The target is RimM, a bacterial ribosome maturation factor. Its binding site is a stretch of strands and loops that mixes nonpolar and aromatic side chains with polar and charged ones. The binder is a 63-residue miniprotein with two helices.

Target sequence: MIVIGRLGDAFGVRGWLHLYSYAHPPENIFHYANWQVNHRPTMIEAHRPHGNHFVVKLRNCDDRDQALLLKHQDIQIDRTELPALSEGEYYWSDLIGLRVIDTNGKLLGVVDHLFSTGSNDVIAVHQTESSKPLYLPYLKQVIQKIDLREQIILVDAEAVV

Starting binder sequence: QNLIPPAGVSPEERRKKKELFLKWLEEVMREIAEDPEKLSPEEREILADLMPQKEDLKAKLAQ

Here is the predicted structure of the unmutated complex.
Amino acid sequence: MIVIGRLGDAFGVRGWLHLYSYAHPPENIFHYANWQVNHRPTMIEAHRPHGNHFVVKLRNCDDRDQALLLKHQDIQIDRTELPALSEGEYYWSDLIGLRVIDTNGKLLGVVDHLFSTGSNDVIAVHQTESSKPLYLPYLKQVIQKIDLREQIILVDAEAVV
Amino acid sequence: QNLIPPAGVSPEERRKKKELFLKWLEEVMREIAEDPEKLSPEEREILADLMPQKEDLKAKLAQ
């Protein structure tokens, strides 16, 4: 199973939720037919853009109380549904949980999630010594190395503190 | 006896990198807040968390 997005807070009172896509482009999340939320098959009834993200209506999620049960849950699919990537490309879901280490060897934290602002891709890092997240550019001049075998991301120390 | 920067990175290069990252932070915050009527609760939290990161970087550039 692999995470392709995340549900946010309830949107309105009729069962809609905010939706944050990890797909690229973001609307590709809706092309995966076999979503699982909370380890259960989940069907989409409707969706639309909303600001820099989406709102979604899920089958059998018809009021705010039902939506709140799904709030902040991950959206998963079987990894076999993913297309092949070009060399040097990574699914964002493969970056979640990686240890973030700077070029001075300091452990900054672990990747909590990623998001796009349109022109920019952002890595949100859960810091080990702070309750505040650290936000880093997902850019080659900042991200020096991604090593999935060692489960690390090496970042330029000059780009952070 | 503190941290030593990587070989080949000048003080001028370090300052330029910080300036680029400040511009990046400012652009990210502007893009998130482009339509304030459609900000989600999660996006409001992101903006609130980005502000201290931006101000810390500005303070370092003022030194």
């Amino acid at each position: 199973m692999i995470v392709i997005g995340r549900l946010g807070d309830a949107f309105g009172v009729r069962g809609w939720l905010h939706l944050y896509s990890y797909a690229h482009p973001p609307e590709n999340i809706f092309h995966y037919a076999n979503w699982q939320v909370n380890h259960r098959p989940t069907m989409i009834e409707a969706h639309r853009p909303h600001g820099n993200h989406f709102v979604v209506k899920l089958r059998n999620c018809d009021d705010r109380d039902q939506a709140l049960l799904l709030k902040h849950q991950d959206i998963q699919i079987d990894r076999t549904e993913l297309p092949a990537l070009s060399e040097g490309e990574y699914y964002w879901s493969d970056l979640i949980g990686l240890r973030v280490i700077d070029t001075n060897g300091k452990l900054l934290g672990v990747v909590d999630h990623l998001f796009s602002t349109g022109s920019n891709d952002v890595i949100a890092v859960h810091q080990t010594e702070s309750s505040k997240p650290l936000y880093l550019p997902y850019l080659k001049q900042v991200i020096q190395k991604i090593d999935l075998r060692e489960q690390i991301i090496l970042v330029d120390a000059e780009a952070v503190v | 006896q503190n941290l030593i920067p990587p070989a080949g990175v000048s003080p001028e290069e370090r300052r330029k990198k910080k300036e680029l990252f400040l511009k990046w932070l400012e652009e990210v915050m502007r893009e998130i807040a482009e339509d304030p009527e459609k900000l989600s609760p999660e996006e409001r939290e992101i903006l609130a968390d980005l502000m201290p990161q931006k101000e810390d970087l500005k303070a370092k550039l003022a030194q």

Every structure and every effect on binding described here comes from computation, not experiment. At the start, the binder's first helix runs from target D156 and E158, across P137 and V122, to the T117–N120 loop. Its second helix reaches from target D9 and Y20, over Y135, to V161. Each step is compared with the parent, the best design so far, which changes only when a step improves on it.

What does K17→R do in the first helix?

Result: The modelled interaction gets weaker. Arginine keeps the salt bridge to target D156 but loses lysine's packing against target E158. Both are positive, so the fit of the side chain probably matters along with its charge.

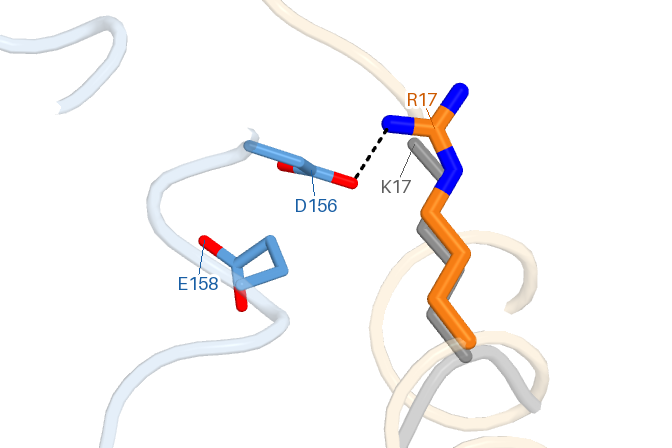
K17→R beside target D156 and E158, with the old side chain gray, the new one orange and target residues blue. These views use one predicted model apiece and draw its polar contacts as dashes; a bond that most other predictions lack is treated as absent in the text.

How does the binder respond to F21→L + E27→S + K60→I?

Result: The combination is predicted to be advantageous and becomes the parent. Leucine keeps phenylalanine's nonpolar contacts with target P137 and A159. Where glutamate only skimmed the target loop, the short S27 hydrogen-bonds to N120, although binder W24 loses its own bond to that residue. I60 has less contact with target V161 than lysine had. No single mutation can be credited.

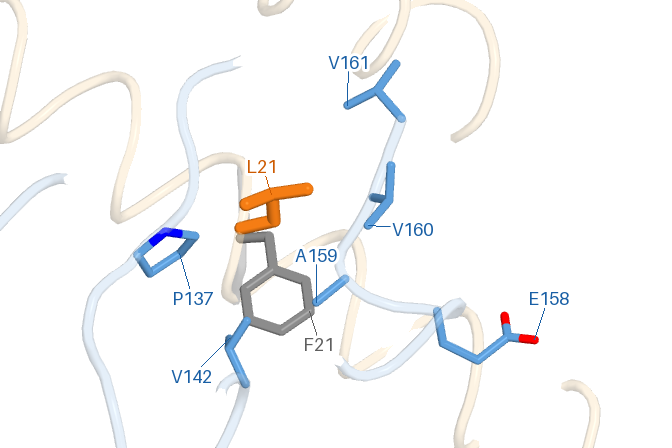
F21→L with target P137, V142 and E158–V161.

What follows from V9→A + K17→A + L57→I?

Result: This step is expected to reduce affinity. Alanine at 17 gives up the salt bridge to target D156 and the contact with E158. Position 9 stays off the target, and I57 still meets target V161. The missing lysine is the likeliest cause, and new contacts from binder I4 do not make up the difference.

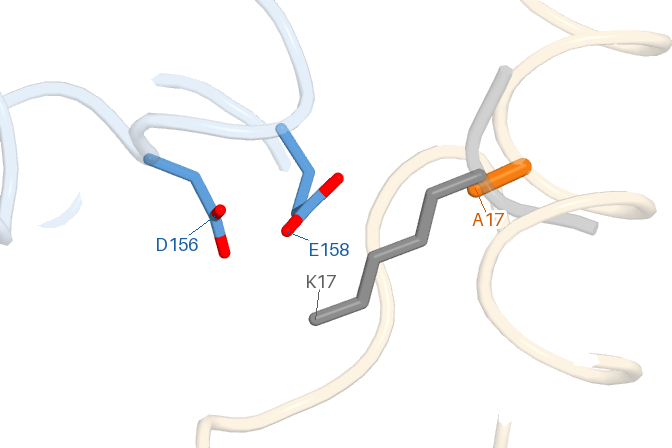
K17→A with target D156 and E158.

What happens with W24→F + E31→L + E34→W?

Result: The set is predicted to be severely damaging, and the binder can no longer be placed reliably. In the parent, W24 lies against target N120, V122 and Y135–P137, while E31 hydrogen-bonds to T117, S119 and N120. Phenylalanine offers less surface and leucine's side chain cannot hydrogen-bond, so either could be responsible. E34 had only grazed target N52.

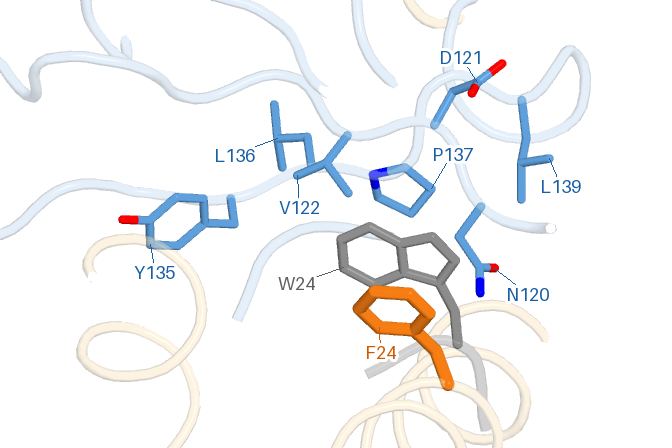
W24→F, laid onto the parent's pose, with target N120–V122, Y135–P137 and L139.

And with K17→S + K18→R + E43→D?

Result: The modelled interaction gets much weaker. Serine at 17 loses the salt bridge to target D156. R18 pairs with target E158 but drops lysine's hydrogen bonds to the backbone of E158 and V160. In the second helix, D43 leaves target H53 for H113 and F115. With so much rearranged, the cause is uncertain.

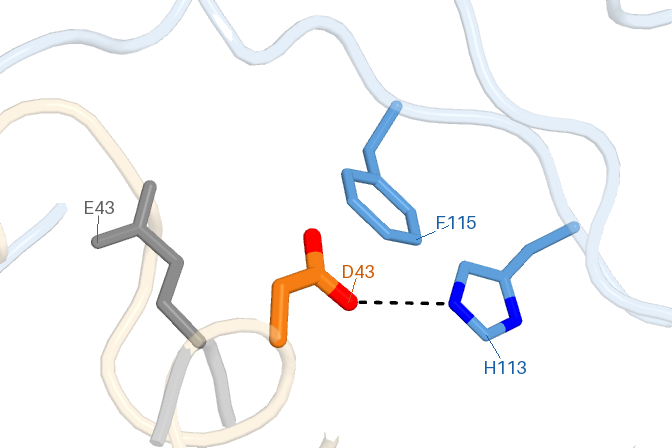
E43→D with target H113 and F115, the old binder laid onto the new pose.

What is the effect of P52→D in the second helix?

Result: It is expected to enhance affinity, and the variant becomes the parent. Proline hardly reached target K132, whereas aspartate rests against it and forms a salt bridge. That charge pairing plausibly explains the gain, and removing a proline may also steady the helix. Binder W24 regains its hydrogen bond to target N120.

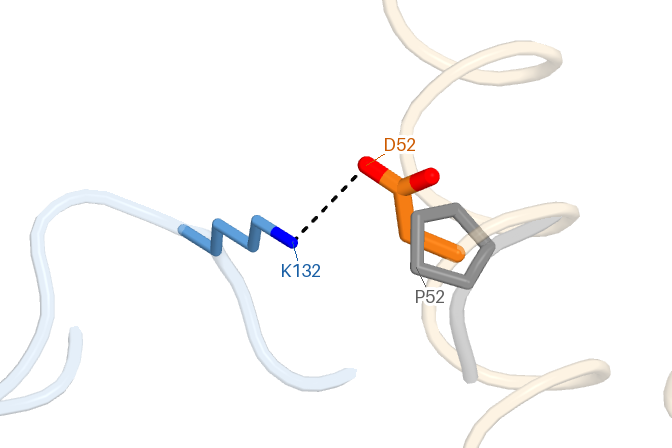
P52→D beside target K132.

Does L3→F, near the binder's N terminus, make a difference?

Result: The mutation is predicted to be tolerated, without benefit. Neither side chain makes lasting contact with the target, so the parent stays.

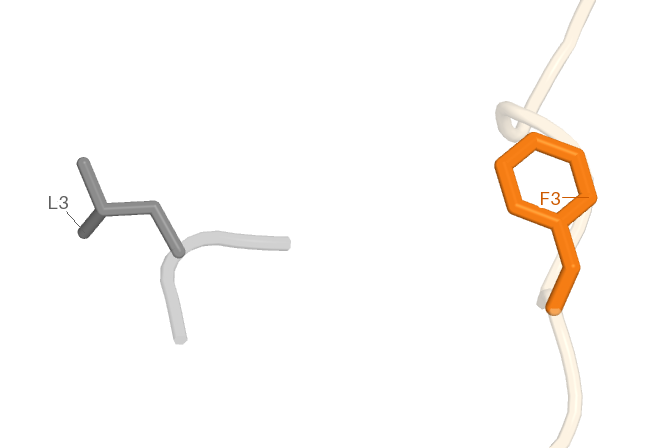
L3→F, the old binder laid onto the new pose, with no target residue close enough to draw.

What about P5→T in the same tail?

Result: The modelled interaction is essentially unchanged. Position 5 stays clear of the target, and a new contact between binder V9 and target E158 brings no evident gain.

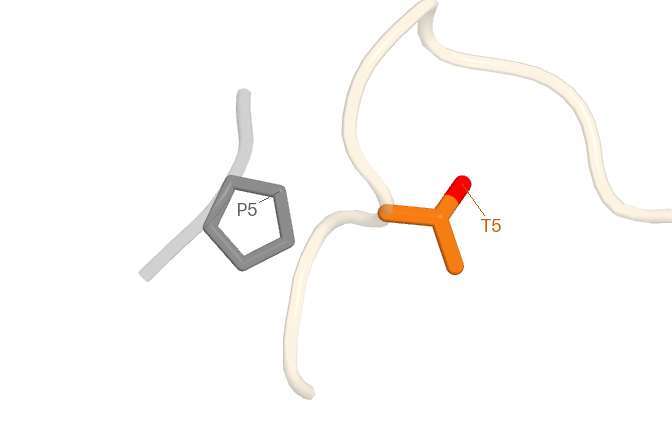
P5→T, the old binder laid onto the new pose, with no target residue close enough to draw.

How does K18→Q + V28→L + E31→P fare?

Result: It is computed to be highly unfavorable, leaving no trustworthy binding arrangement. Glutamine lacks the charge that paired K18 with target E158, and leucine adds bulk where V28 fitted against target N120 and V122. Proline removes the side-chain hydrogen bonds of E31 and may distort the helix. Any of these could contribute.

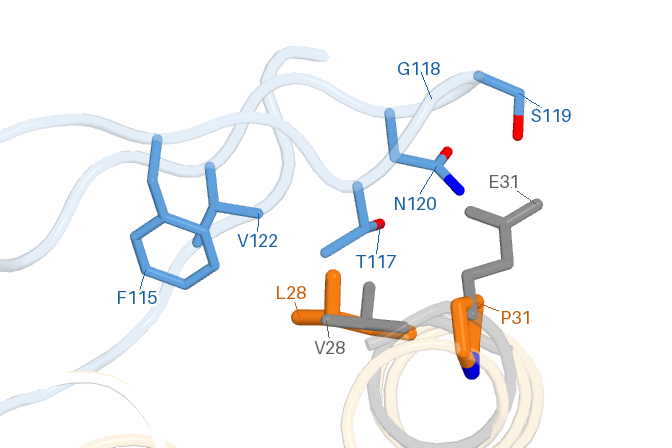
V28→L and E31→P with target F115, T117–N120 and V122.

What comes of E31→D + D49→E?

Result: The pair is predicted to be tolerated, but it does not replace the parent. The shorter D31 loses target S119 yet still hydrogen-bonds to T117 and N120. E49 keeps its contacts with target P133 and Y135 and adds a hydrogen bond to the tyrosine. Either both mutations are mild or their effects cancel.

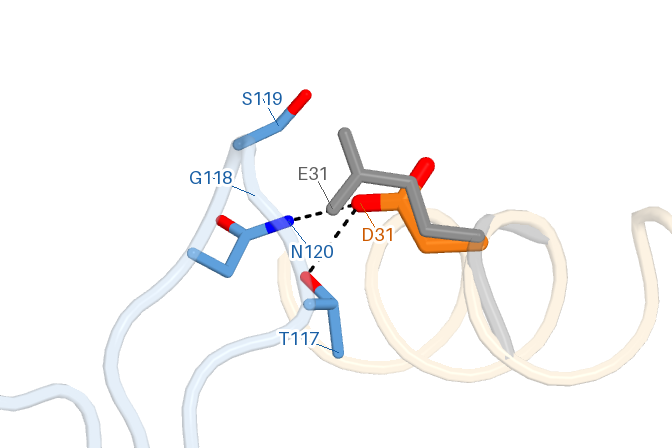
E31→D with target T117–N120.

What does V28→L + I32→R do?

Result: This is expected to hurt badly, and the model finds no dependable placement. Arginine puts a long, charged side chain where I32 nestled against target F115 and T117. V28→L has now appeared in two such collapses, which suggests limited room beside target N120 and V122, though neither step isolates it.

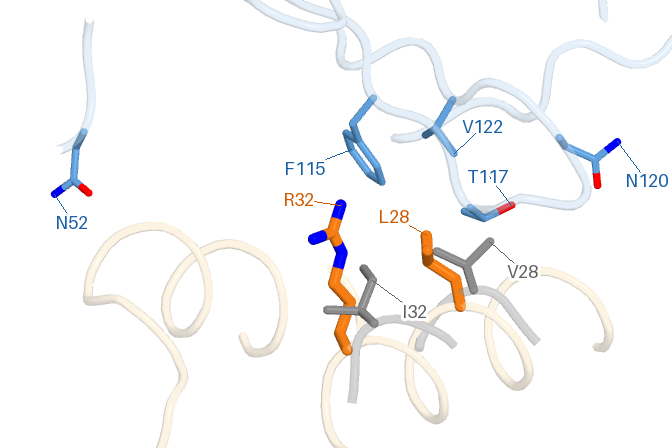
V28→L and I32→R with target N52, F115, T117, N120 and V122.

Does P6→S change anything?

Result: Predicted affinity stays about level. Proline had no stable target contact, and serine merely brushes target N104.

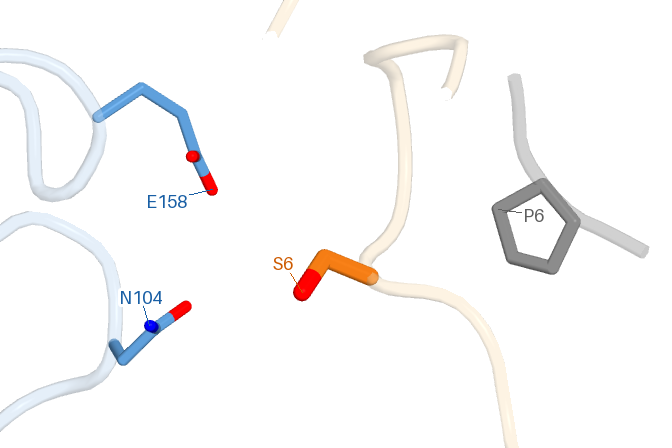
P6→S with target N104 and E158, the old binder laid onto the new pose.

How is the interface affected by E31→R + L57→F?

Result: The modelled interaction gets far weaker. Arginine still touches target T117 but loses the hydrogen bonds to T117, S119 and N120, and binder S27 also lets go of N120. F57 extends its contact from target V161 to A159 and V160. The broken polar network is the more apparent cause, since a carboxylate accepts hydrogen bonds that arginine's side chain cannot.

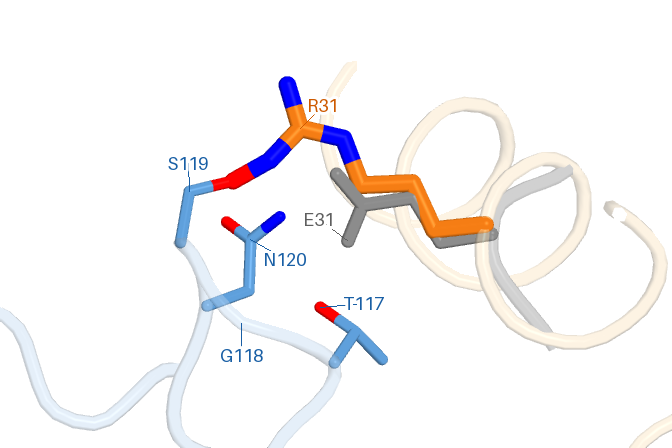
E31→R with target T117–N120.

What of K58→L, late in the second helix?

Result: The change is computed to be neutral. Neither residue engages the target, so the added nonpolar surface has no partner there.

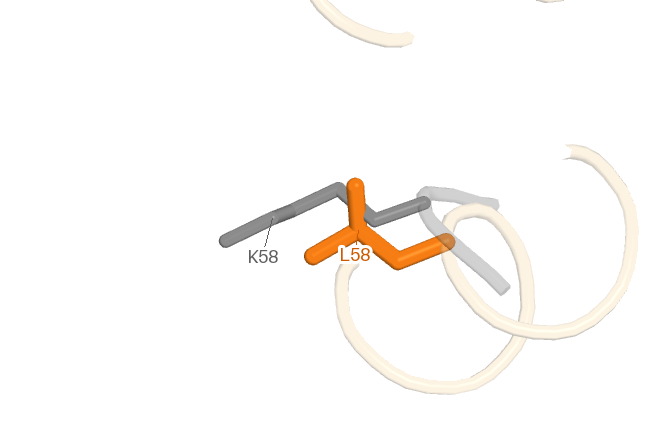
K58→L, with no target residue close enough to draw.

Where does K18→L + L21→K + D52→G lead?

Result: It is predicted to be damaging. L18 loses the salt bridge to target E158 and the hydrogen bond to the V160 backbone. K21 still touches target P137 but trades its packing against A159 for a hydrogen bond to that residue's backbone. Glycine at 52 gives up target K132. The lost charge pairs probably account for part of the decline.

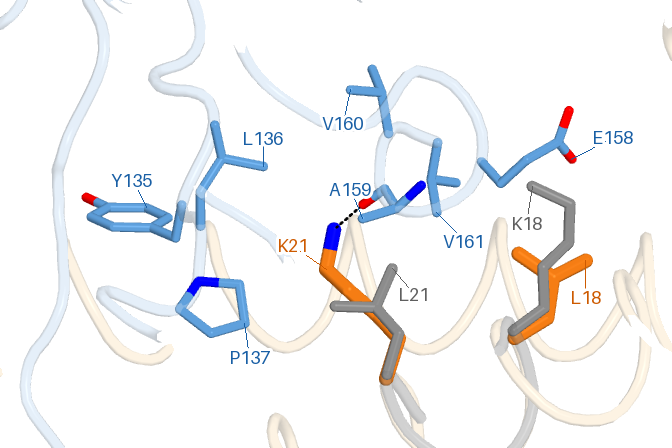
L21→K and K18→L with target Y135–P137 and E158–V161.

What is the outcome of R14→K + P41→E + D56→A?

Result: No clear change in affinity is expected, and the parent remains. K14 touches target E158 without arginine's salt bridge. E41 replaces proline's packing against target D9 with a nearby like charge, and position 56 stays marginal to target V161. The contacts do not explain why these apparent drawbacks cost so little.

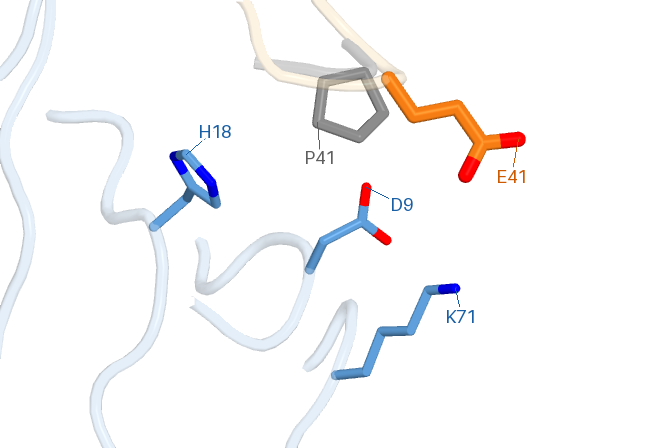
P41→E with target D9, H18 and K71.

What happens when L57→D is made alone?

Result: It is expected to reduce affinity sharply, with no credible bound pose left. Leucine made a nonpolar contact with target V161, and a short, charged aspartate is probably a poor partner for that valine. Isoleucine and phenylalanine both kept the contact in earlier steps.

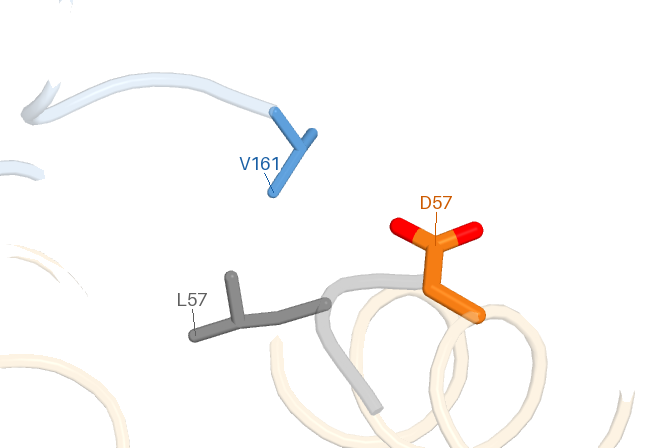
L57→D, laid onto the parent's pose, beside target V161.

And E43→D by itself?

Result: This is predicted to be tolerated, with no gain over the parent. Aspartate keeps the hydrogen bond to target H53, though it loses the packing against it. This suggests that the earlier decline with K17→S + K18→R + E43→D came mainly from the mutations at 17 and 18.

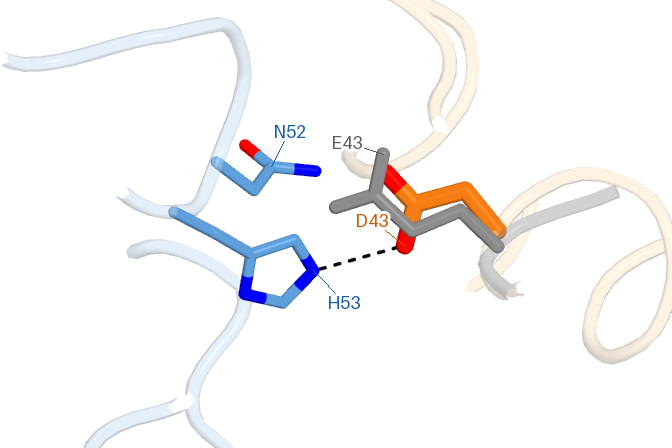
E43→D with target N52 and H53.

What does R14→K + K38→L bring?

Result: The pair is computed to be favorable and becomes the parent. In the loop between the helices, L38 lies against target H50 and G51 as lysine did, and its backbone now hydrogen-bonds to H50. K14 again loses the salt bridge to target E158, while binder D49 gains one with K132. Better seating of the loop may help, but neither mutation is tested alone.

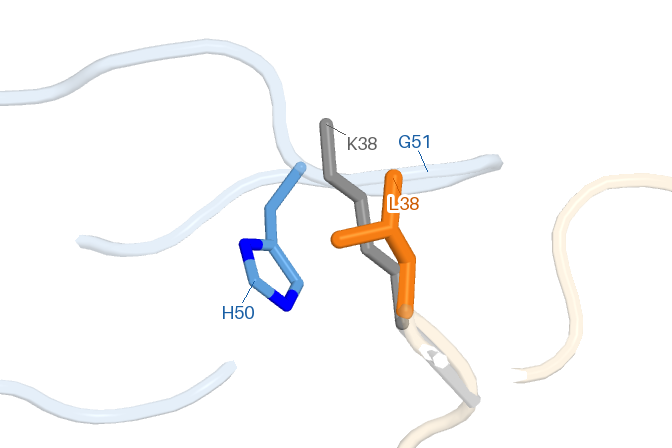
K38→L with target H50 and G51.

This design is the best overall and is predicted to bind far more strongly than the start. It carries R14→K + F21→L + E27→S + K38→L + P52→D + K60→I.

Final binder sequence: QNLIPPAGVSPEEKRKKKELLLKWLESVMREIAEDPELLSPEEREILADLMDQKEDLKAILAQ

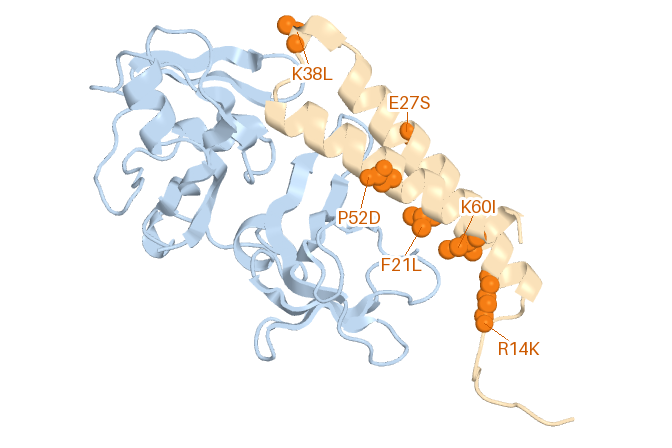
The final complex, with the target pale blue, the binder pale orange and side chains that differ from the start as orange spheres.

The predictions favor a nonpolar center, with binder L21 against target P137 and A159, W24 across V122 and Y135–P137, and compact V28 and I32 near V122 and F115. Binder I46 and L50 cover target Y135, and position 57 needs a nonpolar side chain for target V161. Of these, only 57 is tested alone, and 46 and 50 are never varied.

Around that center, the predictions favor matched polar groups: lysines at 17 and 18 for target D156 and E158, a carboxylate at 31 and serine at 27 for the T117–N120 loop, and acids at 49 and 52 for K132. Either acid at 43 serves target H53, while binder L38 meets H50 and the unvaried S40 and E42 hydrogen-bond to Y20.

The models argue against replacing K17 or putting aspartate at 57. On the evidence of combined mutations, they also discourage shrinking W24, enlarging V28, adding charge at 32 and removing the acid at 31. Mutations at 3, 5, 6 and 58, which scarcely reach the target, offer no predicted benefit.